# Designing a nanobody against a DUF3247 family protein

A tryptophan in a loop, next to strands carrying valines, leucines, glycines and acidic residues, is the most distinctive feature of this site on a DUF3247 family protein from Rhodanobacteraceae.

Target sequence: MGRIAEKVYTDPRDVARLERFVEELAINARVRVHTTSGVVEGVVMVTPTVQVFRDAADNEGINGTVKLEDARQPGWSGLVWLGDIERVEHLDSVTIGATRA

Starting nanobody: EVQLVESGGGLVQPGGSLRLSCAASGFAVSSYTVGWFRQAPGQEREFVALITGGWGRTDYSDSAKGRFTISRDNAKNTVYLQMNSLKPEDTGVYFCAALRDMFPRREPEDYDYWGQGTQVTVSS

Here is the predicted structure of the unmutated complex.
């Protein structure tokens, strides 16, 4: 089974949402990613891309992953599904309430 | 109203086994890092084992490696700690705790939700 995902997306609005998250997740960015499966605070290790996956029902659709290294324990890393992301906070800025341009 | 309820503690002889359960309500165990901690009389709570949120990765203290196994049953919303080859120094109150962070955390201070604990006594 090539690439497997729990969720896949075919609606253009969903795919556009995933692509917007890709734009927020630049390599080396320090981020707090809020997901349906928890919060991940880390450093983006690889620029994410959207790709074709299959779900458990054998449907094909779009999703993607971002690899984050733990901000507190270097050497720990994990993949976060783009489809599970609710929002991304950028932590590189020192200004209150602002993200880096 | 996140709640964690531990069970499965008891009195056991050295070399024996116990399986602790941590039944969760108010959240899906697959969405939180769930850890087991223990506290012996007169001591601070110490890390035993954890399983991370969506990733399901496990981590163990040095004293637990090779003897204890943490696992998760998403259908029952329960995390288990299988404890084998028990020793008197394993005696204490065992707590499960939950943290929304998906990366592992060994410090009790990082955990937001705690169960009430279950007593494990290993008699010599």
């Amino acid at each position: 089974m090539g690439r497997i995902a729990e969720k896949v997306y075919t609606d253009p609005r969903d795919v556009a949402r995933l692509e917007r998250f890709v734009e927020e997740l630049a390599i080396n960015a320090r981020v707090r990613v809020h997901t349906t499966s928890g919060v991940v605070e880390g450093v983006v290790m690889v620029t994410p891309t959207v790709q074709v996956f299959r779900d458990a029902a054998d449907n094909e659709g779009i999703n993607g992953t971002v690899k984050l290294e733990d901000a507190r324990q270097p050497g720990w890393s994990g993949l976060v599904w783009l489809g599970d992301i609710e929002r991304v906070e950028h932590l590189d800025s020192v200004t209150i309430g602002a993200t880096r341009a | 109203e996140v709640q964690l309820v531990e069970s499965g503690g008891g009195l056991v002889q050295p070399g024996g086994s116990l399986r602790l359960s941590c039944a969760a309500s108010g959240f899906a165990v697959s969405s939180y890092t769930v850890g087991w901690f223990r506290q012996a009389p007169g001591q601070e709570r110490e890390f035993v084992a954890l399983i991370t949120g969506g990733w399901g990765r496990t981590d163990y203290s040095d004293s637990a490696k090779g003897r204890f196994t943490i696992s998760r049953d998403n259908a029952k919303n329960t995390v288990y700690l299988q404890m084998n080859s028990l020793k008197p120094e394993d005696t204490g109150v065992y707590f499960c705790a939950a943290l929304r962070d998906m990366f592992p955390r060994r410090e009790p201070e990082d955990y937001d939700y705690w169960g009430q604990g279950t007593q494990v006594t290993v008699s010599s």

Structures and outcomes alike come from computational prediction, and none is measured. Numbering is sequential along each chain and follows no antibody scheme. Each candidate carries substitutions in the binder and is compared with the working design, the best one so far.

## Met102 to His

Q: Met102, in the binder's CDR3 loop, rests against target Ser37, Gly38 and Val40 and forms a backbone hydrogen bond with Val39. Is the binder predicted to bind better with His here?

A: No, worse. The candidate has no reliable pose, so its contacts are unknown. A rigid, polar ring may be a poor substitute for a flexible, nonpolar chain.

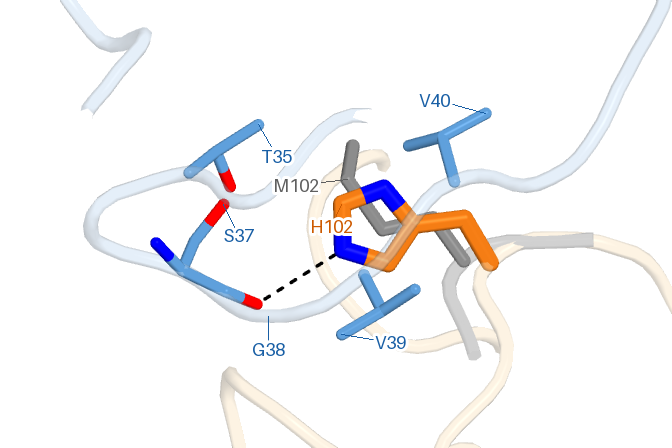
Met102 to His beside target Thr35 and Ser37 through Val40, with the old side chain gray, the new one orange and the target's residues blue. These views use one predicted model apiece and draw its polar contacts as dashes; the description keeps to bonds found in a majority of the models.

## Ser31 to Asp, Asp101 to Asn, Asp110 to Tyr

Q: Ser31 in CDR1 grazes target Thr36, Ser37 and Gly38. In CDR3, Asp101 brushes target Val39 and Val40, and Asp110 forms a salt bridge with target Arg72. Would Asp31, Asn101 and Tyr110 together be expected to raise or lower binding?

A: Lower it sharply, and the model cannot place the binder with confidence. Neutral tyrosine cannot keep the salt bridge, a plausible cost, but any of the three substitutions could be responsible.

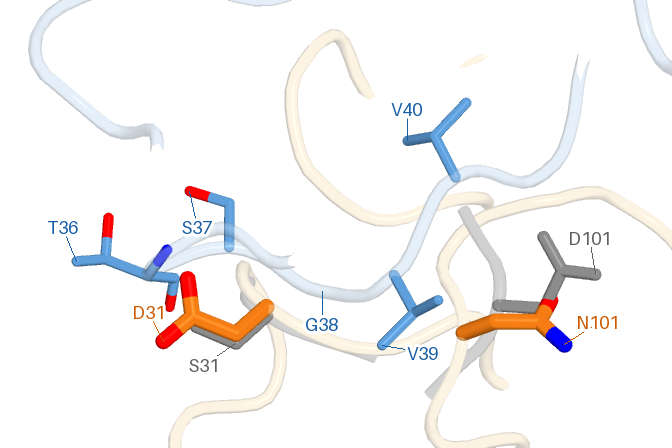
Asp101 to Asn and Ser31 to Asp, overlaid on the earlier pose, with target Thr36 through Val40.

## Tyr32 to Thr

Q: Tyr32 in CDR1 has no consistent contact with the target. Claim: Thr here makes a better predicted binder. Agree or disagree?

A: Disagree; predicted binding is far worse, with no dependable pose. The contacts do not explain this, though the ring may support the binder's own loops.

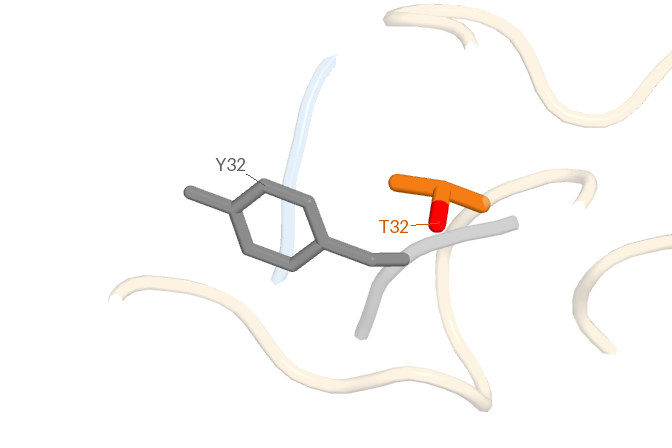
Tyr32 to Thr, with no target residue near enough to draw.

## Arg106 to Tyr

Q: Arg106 in CDR3 makes no lasting contact with the target. True or false: Tyr here changes predicted binding very little.

A: False; predicted binding improves, and Tyr106 joins the working design. It lies against target Gln73, while binder Thr52 and Trp55 gain contact with target Trp76. The ring probably offers the glutamine a broad surface and may help seat the binder against that loop.

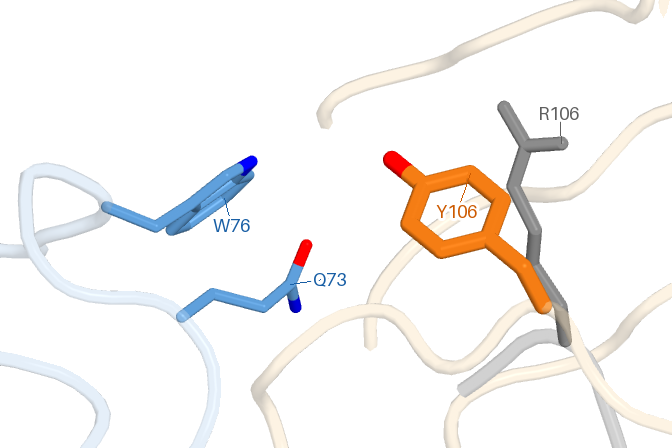
Arg106 to Tyr with target Gln73 and Trp76.

## Ser31 to Lys, Asp101 to Leu, Tyr106 to Arg

Q: Binder Ser31 skims target Thr36 through Gly38, Asp101 lightly touches target Val39 through Glu41, and Tyr106 meets target Gln73. Before I order Lys31, Leu101 and Arg106 together, are they predicted to hurt binding?

A: No, they are predicted to help, and all three are carried forward. Lys31 settles against target Ser37 and Gly38, and Leu101 against target Val39, while Arg106 gives up the Gln73 contact. Leucine plausibly suits a spot near a valine and a glutamate better than negatively charged aspartate does, although its contribution is not isolated.

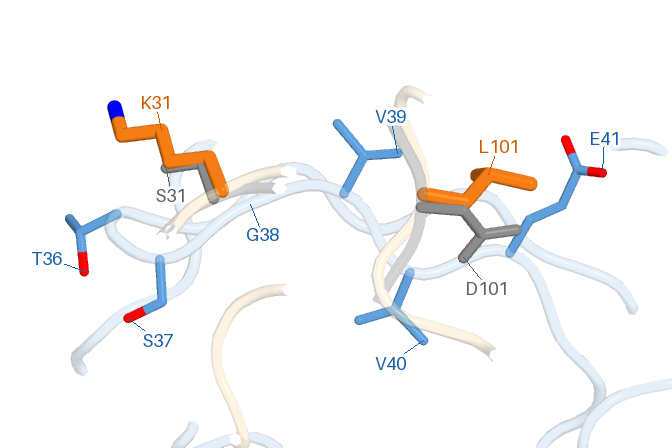
Ser31 to Lys and Asp101 to Leu with target Thr36 through Glu41.

## Lys31 to Ser, Arg57 to Ser, Leu101 to Ile

Q: Binder Lys31 contacts target Ser37 and Gly38, and Leu101 contacts target Val39. Arg57 in CDR2 lies against target Trp76 and hydrogen-bonds to the Ser77 backbone. Is binding predicted to be better with Ser31, Ser57 and Ile101?

A: No, far worse. The binder shifts, and its Phe103 loses contact with target Glu41. Ser31 keeps only target Ser37, Ile101 meets target Val39 and Glu41, and Ser57 scarcely reaches target Trp76. Losing arginine's reach and hydrogen bond is a reasonable suspect, but the three effects cannot be separated.

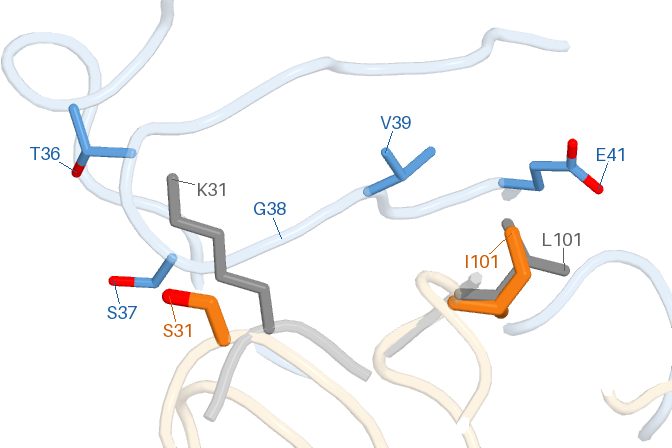
Lys31 to Ser and Leu101 to Ile with target Thr36 through Val39 and Glu41.

## Lys31 to Gln, Met102 to Trp, Glu107 to Tyr

Q: Binder Lys31 meets target Ser37 and Gly38, Met102 runs along target Gly38 through Val40, and Glu107 in CDR3 grazes target Arg72. Would Gln31, Trp102 and Tyr107 be expected to raise or lower binding?

A: Lower it greatly. In an altered pose, Trp102 pairs with the backbone of target Leu79 and touches Trp81, while binder Trp55 loses its hold on target Val40, Gly78 and Leu79. Gln31 hydrogen-bonds to the backbone of target Ile4, binder Tyr32 and Arg100 reach target Glu6, and Tyr107 still only grazes target Arg72. Tryptophan may be too bulky for methionine's place, though the other substitutions could contribute.

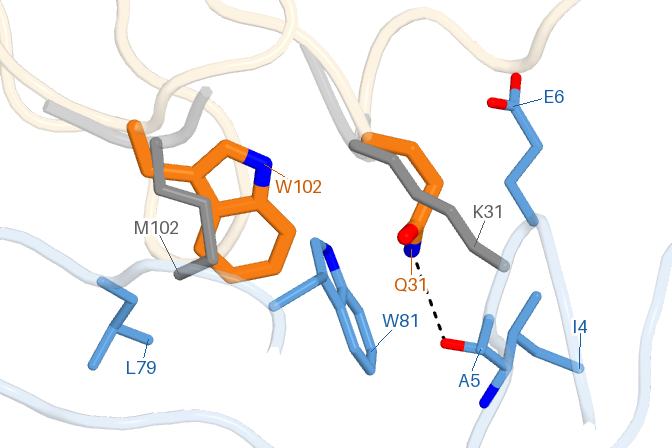
Met102 to Trp and Lys31 to Gln, with the old binder overlaid on the new pose, near target Ile4, Ala5, Glu6, Leu79 and Trp81.

## Trp55 to Phe

Q: Trp55 in CDR2 covers target Val40 and Gly78 and hydrogen-bonds to the Leu79 backbone. Claim: Phe here gives a better predicted binder. Agree or disagree?

A: Disagree; it is predicted to bind far worse. Phe55 still covers both residues, and binder Met102 gains target Ser37, but the hydrogen bond disappears. Phenylalanine lacks tryptophan's ring NH, which suggests that this donor matters, perhaps along with the larger ring.

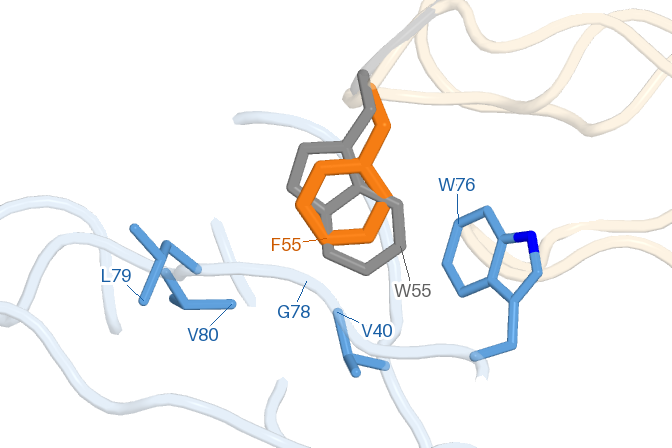
Trp55 to Phe with target Val40, Trp76, Gly78, Leu79 and Val80.

## Met102 to Val

Q: Binder Met102 lies along target Gly38, Val39 and Val40, bonded backbone to backbone with Val39. True or false: Val here changes predicted binding very little.

A: False; predicted binding deteriorates badly. Val102 keeps the same partners and hydrogen bond, so the contacts leave the drop unexplained. A short, branched side chain may fill the space less snugly.

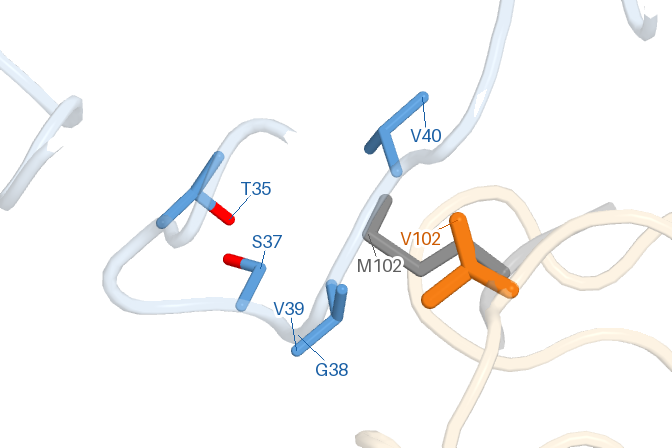
Met102 to Val with target Thr35 and Ser37 through Val40.

## Gly54 to Leu

Q: Gly54 in CDR2 just brushes target Ser37. Before Leu here goes on the order sheet, is it expected to hurt binding?

A: Yes, predicted binding suffers greatly. Yet Leu54 rests on target Ser37, binder Lys31 gains a hydrogen bond to the backbone of target Thr36, and binder Leu101 reaches target Glu41. These gains do not account for the loss. Glycine may allow a backbone shape that positions its neighbor Trp55.

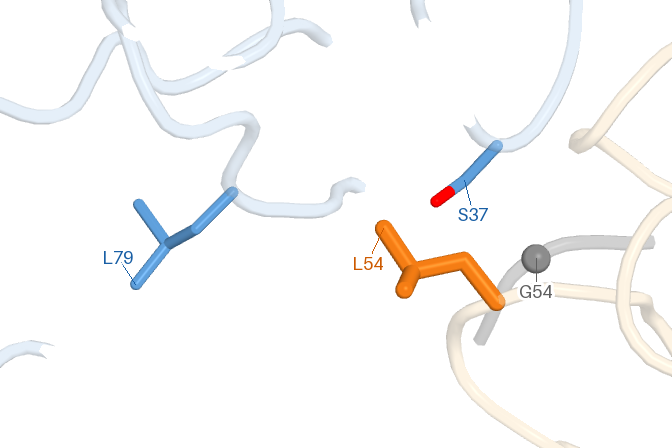
Gly54 to Leu with target Ser37 and Leu79.

## Trp55 to Ala, Arg57 to Leu, Arg105 to Asp

Q: Binder Trp55 engages target Val40, Gly78 and Leu79, and Arg57 engages target Trp76 and Ser77. Arg105 in CDR3 forms a salt bridge with target Asp70 and lies against the like-charged target Arg72. Is binding predicted to be better with Ala55, Leu57 and Asp105?

A: No, far worse, and no trustworthy pose emerges. The substitutions remove the side chains that hydrogen-bond to the backbone of target Ser77 and Leu79, and would put a negative charge near Asp70. Any of these could be costly.

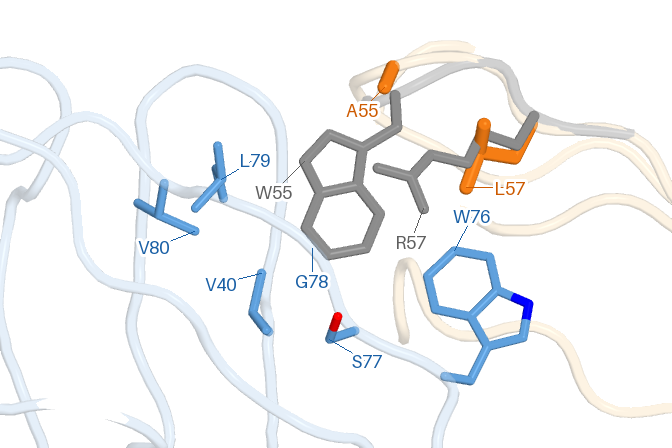
Trp55 to Ala and Arg57 to Leu, overlaid on the earlier pose, with target Val40 and Trp76 through Val80.

## Met102 to Gln

Q: Binder Met102 spans target Gly38 through Val40. Would Gln, similar in length but polar, be expected to raise or lower binding?

A: Lower it, by a wide margin. Gln102 keeps the backbone hydrogen bond with target Val39 but fits closely only against Val40. Alongside the His and Val results, this suggests a need for length, flexibility and nonpolar character together.

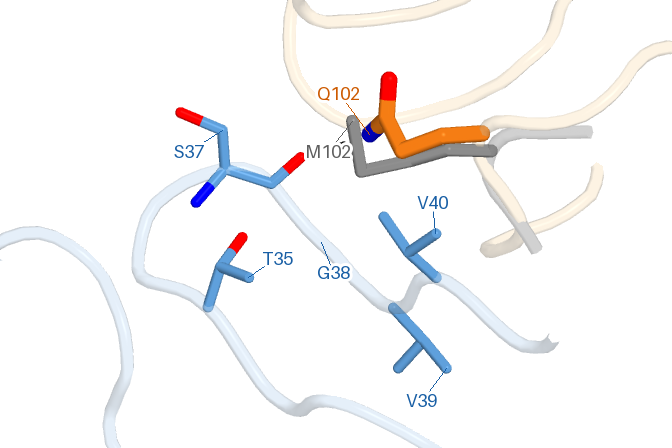
Met102 to Gln with target Thr35 and Ser37 through Val40.

## Lys31 to Thr

Q: Binder Lys31 sits against target Ser37 and Gly38. Claim: Thr here makes a better predicted binder. Agree or disagree?

A: Disagree; the prediction is about equal, and Lys31 stays. Thr31 retains target Ser37, and binder Leu101 picks up target Glu41. Lysine's charge and length therefore appear dispensable.

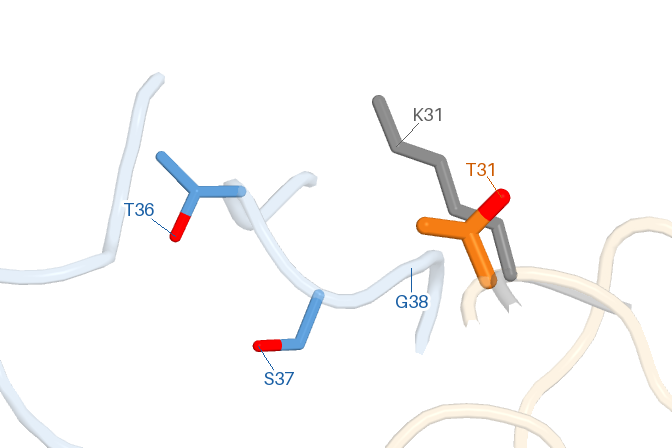
Lys31 to Thr with target Thr36, Ser37 and Gly38.

## Trp55 to Gly

Q: Binder Trp55 rests on target Val40 and Gly78 and bonds to the Leu79 backbone. True or false: Gly here changes predicted binding very little.

A: False; predicted binding falls steeply, and the binder's placement becomes uncertain. Without a side chain, the position presumably loses both its packing and its hydrogen bond.

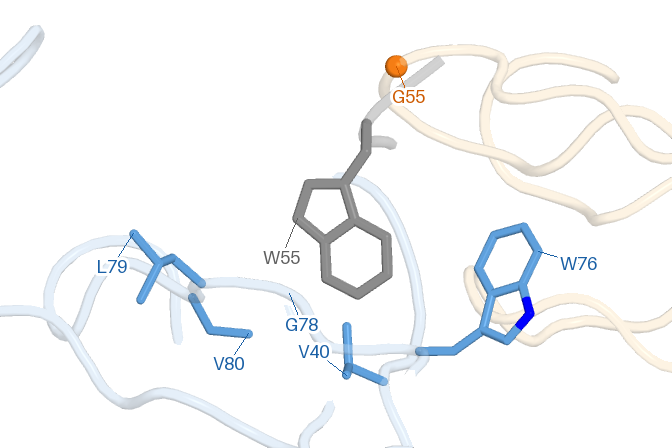
Trp55 to Gly with target Val40, Trp76, Gly78, Leu79 and Val80.

## Phe103 to Arg

Q: Phe103 in CDR3 nestles among target Val40, Glu41, Leu68, Glu69, Asp70, Trp76 and Ser77. Before I order Arg here, is it predicted to hurt binding?

A: Yes, severely, and the model finds no convincing pose. The acidic neighbors might seem to invite arginine, but this spot probably favors a nonpolar ring against the valine, leucine and tryptophan.

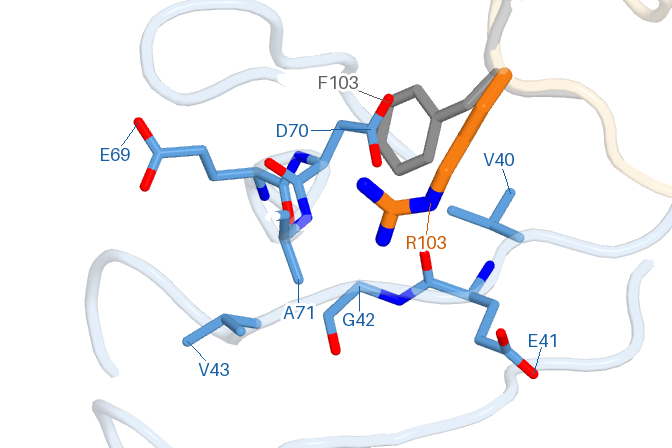
Phe103 to Arg, overlaid on the earlier pose, with target Val40 through Val43 and Glu69 through Ala71.

## Arg106 to Tyr, alongside Lys31 and Leu101

Q: The working design, now carrying Lys31 and Leu101, again has an Arg106 with no stable target contact. Is it predicted to bind better with Tyr here?

A: Yes, better, and Tyr106 is carried forward. It meets target Gln73 again, while binder Leu101 gains target Glu41 and binder Met102 gains target Ser37. A benefit in both backgrounds suggests that the Gln73 contact is useful, and that the earlier Lys31 and Leu101 candidate improves despite losing it.

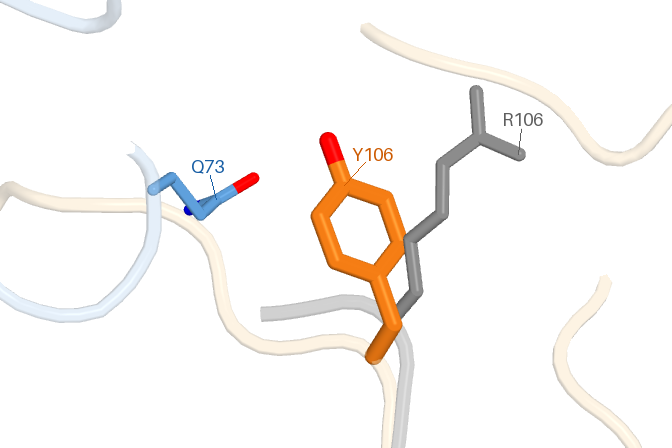
Arg106 to Tyr with target Gln73.

## Trp55 to Val

Q: Binder Trp55 now contacts target Val40, Trp76, Gly78 and Leu79, still bonding to the Leu79 backbone. Would Val be expected to raise or lower binding?

A: Lower it drastically, leaving no reliable pose. Valine is nonpolar but small and has no side-chain donor, so hydrophobicity alone seems insufficient.

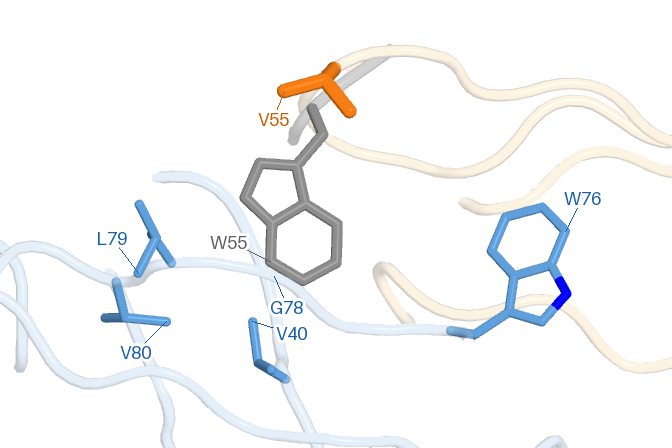
Trp55 to Val with target Val40, Trp76, Gly78, Leu79 and Val80.

## Phe103 to Ala, Pro104 to Leu, Tyr106 to Gln

Q: Binder Phe103 occupies the patch around target Val40, Leu68 and Trp76. Its neighbor Pro104 touches target Trp76 and hydrogen-bonds through its backbone to target Gln73, which binder Tyr106 also contacts. Claim: Ala103, Leu104 and Gln106 make a better predicted binder. Agree or disagree?

A: Disagree; predicted binding is far worse, and the pose is unresolved. Losing the aromatic rings and proline's rigidity may strip CDR3 of both surface and shape, though no single substitution can be blamed.

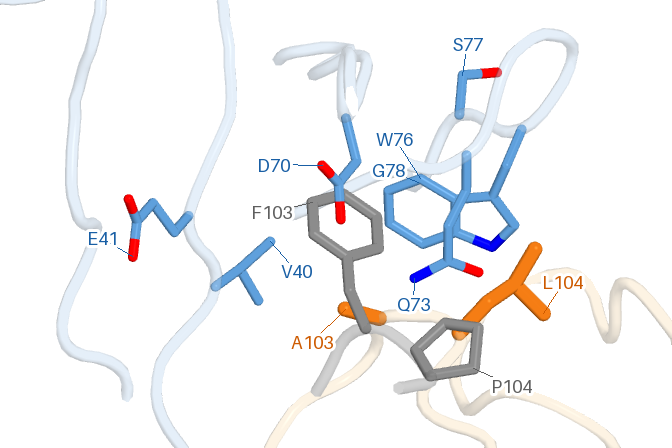
Phe103 to Ala and Pro104 to Leu with target Val40, Glu41, Asp70, Gln73 and Trp76 through Gly78.

## What this target wants from a binder

The best design overall combines Ser31 to Lys, Asp101 to Leu and Arg106 to Tyr. It is predicted to bind far better than the starting nanobody, and its interface is modelled with confidence.

Final sequence: EVQLVESGGGLVQPGGSLRLSCAASGFAVSKYTVGWFRQAPGQEREFVALITGGWGRTDYSDSAKGRFTISRDNAKNTVYLQMNSLKPEDTGVYFCAALRLMFPRYEPEDYDYWGQGTQVTVSS

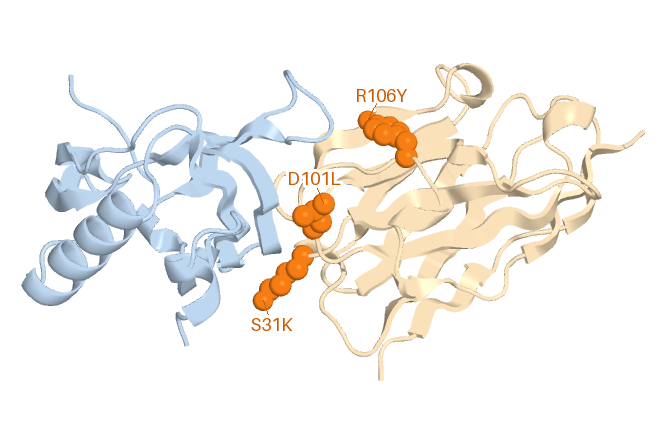
The whole final complex, with the target pale blue, the binder pale orange and the side chains that differ from the start as orange spheres.

The predictions favor a core of three binder residues. Trp55 supplies a broad ring and a hydrogen bond to the backbone of target Leu79. Met102 lays a flexible, nonpolar chain along target Ser37 through Val40 while pairing backbones with Val39. Phe103 sets an aromatic ring among target Val40, Leu68 and Trp76.

Around that core, they favor Tyr106 against target Gln73 and probably a nonpolar residue at binder position 101, while position 31 accepts Lys or Thr. Binder Arg57 and Pro104 on target Trp76 seem worth keeping, as do the salt bridges from Arg105 to target Asp70 and from Asp110 to target Arg72, though none is tested alone.

The predictions argue against shrinking Trp55, placing polar or short, branched residues at 102, or putting arginine at 103. They also favor keeping binder Tyr32 and Gly54, which have little contact with the target but may shape the loops that meet it.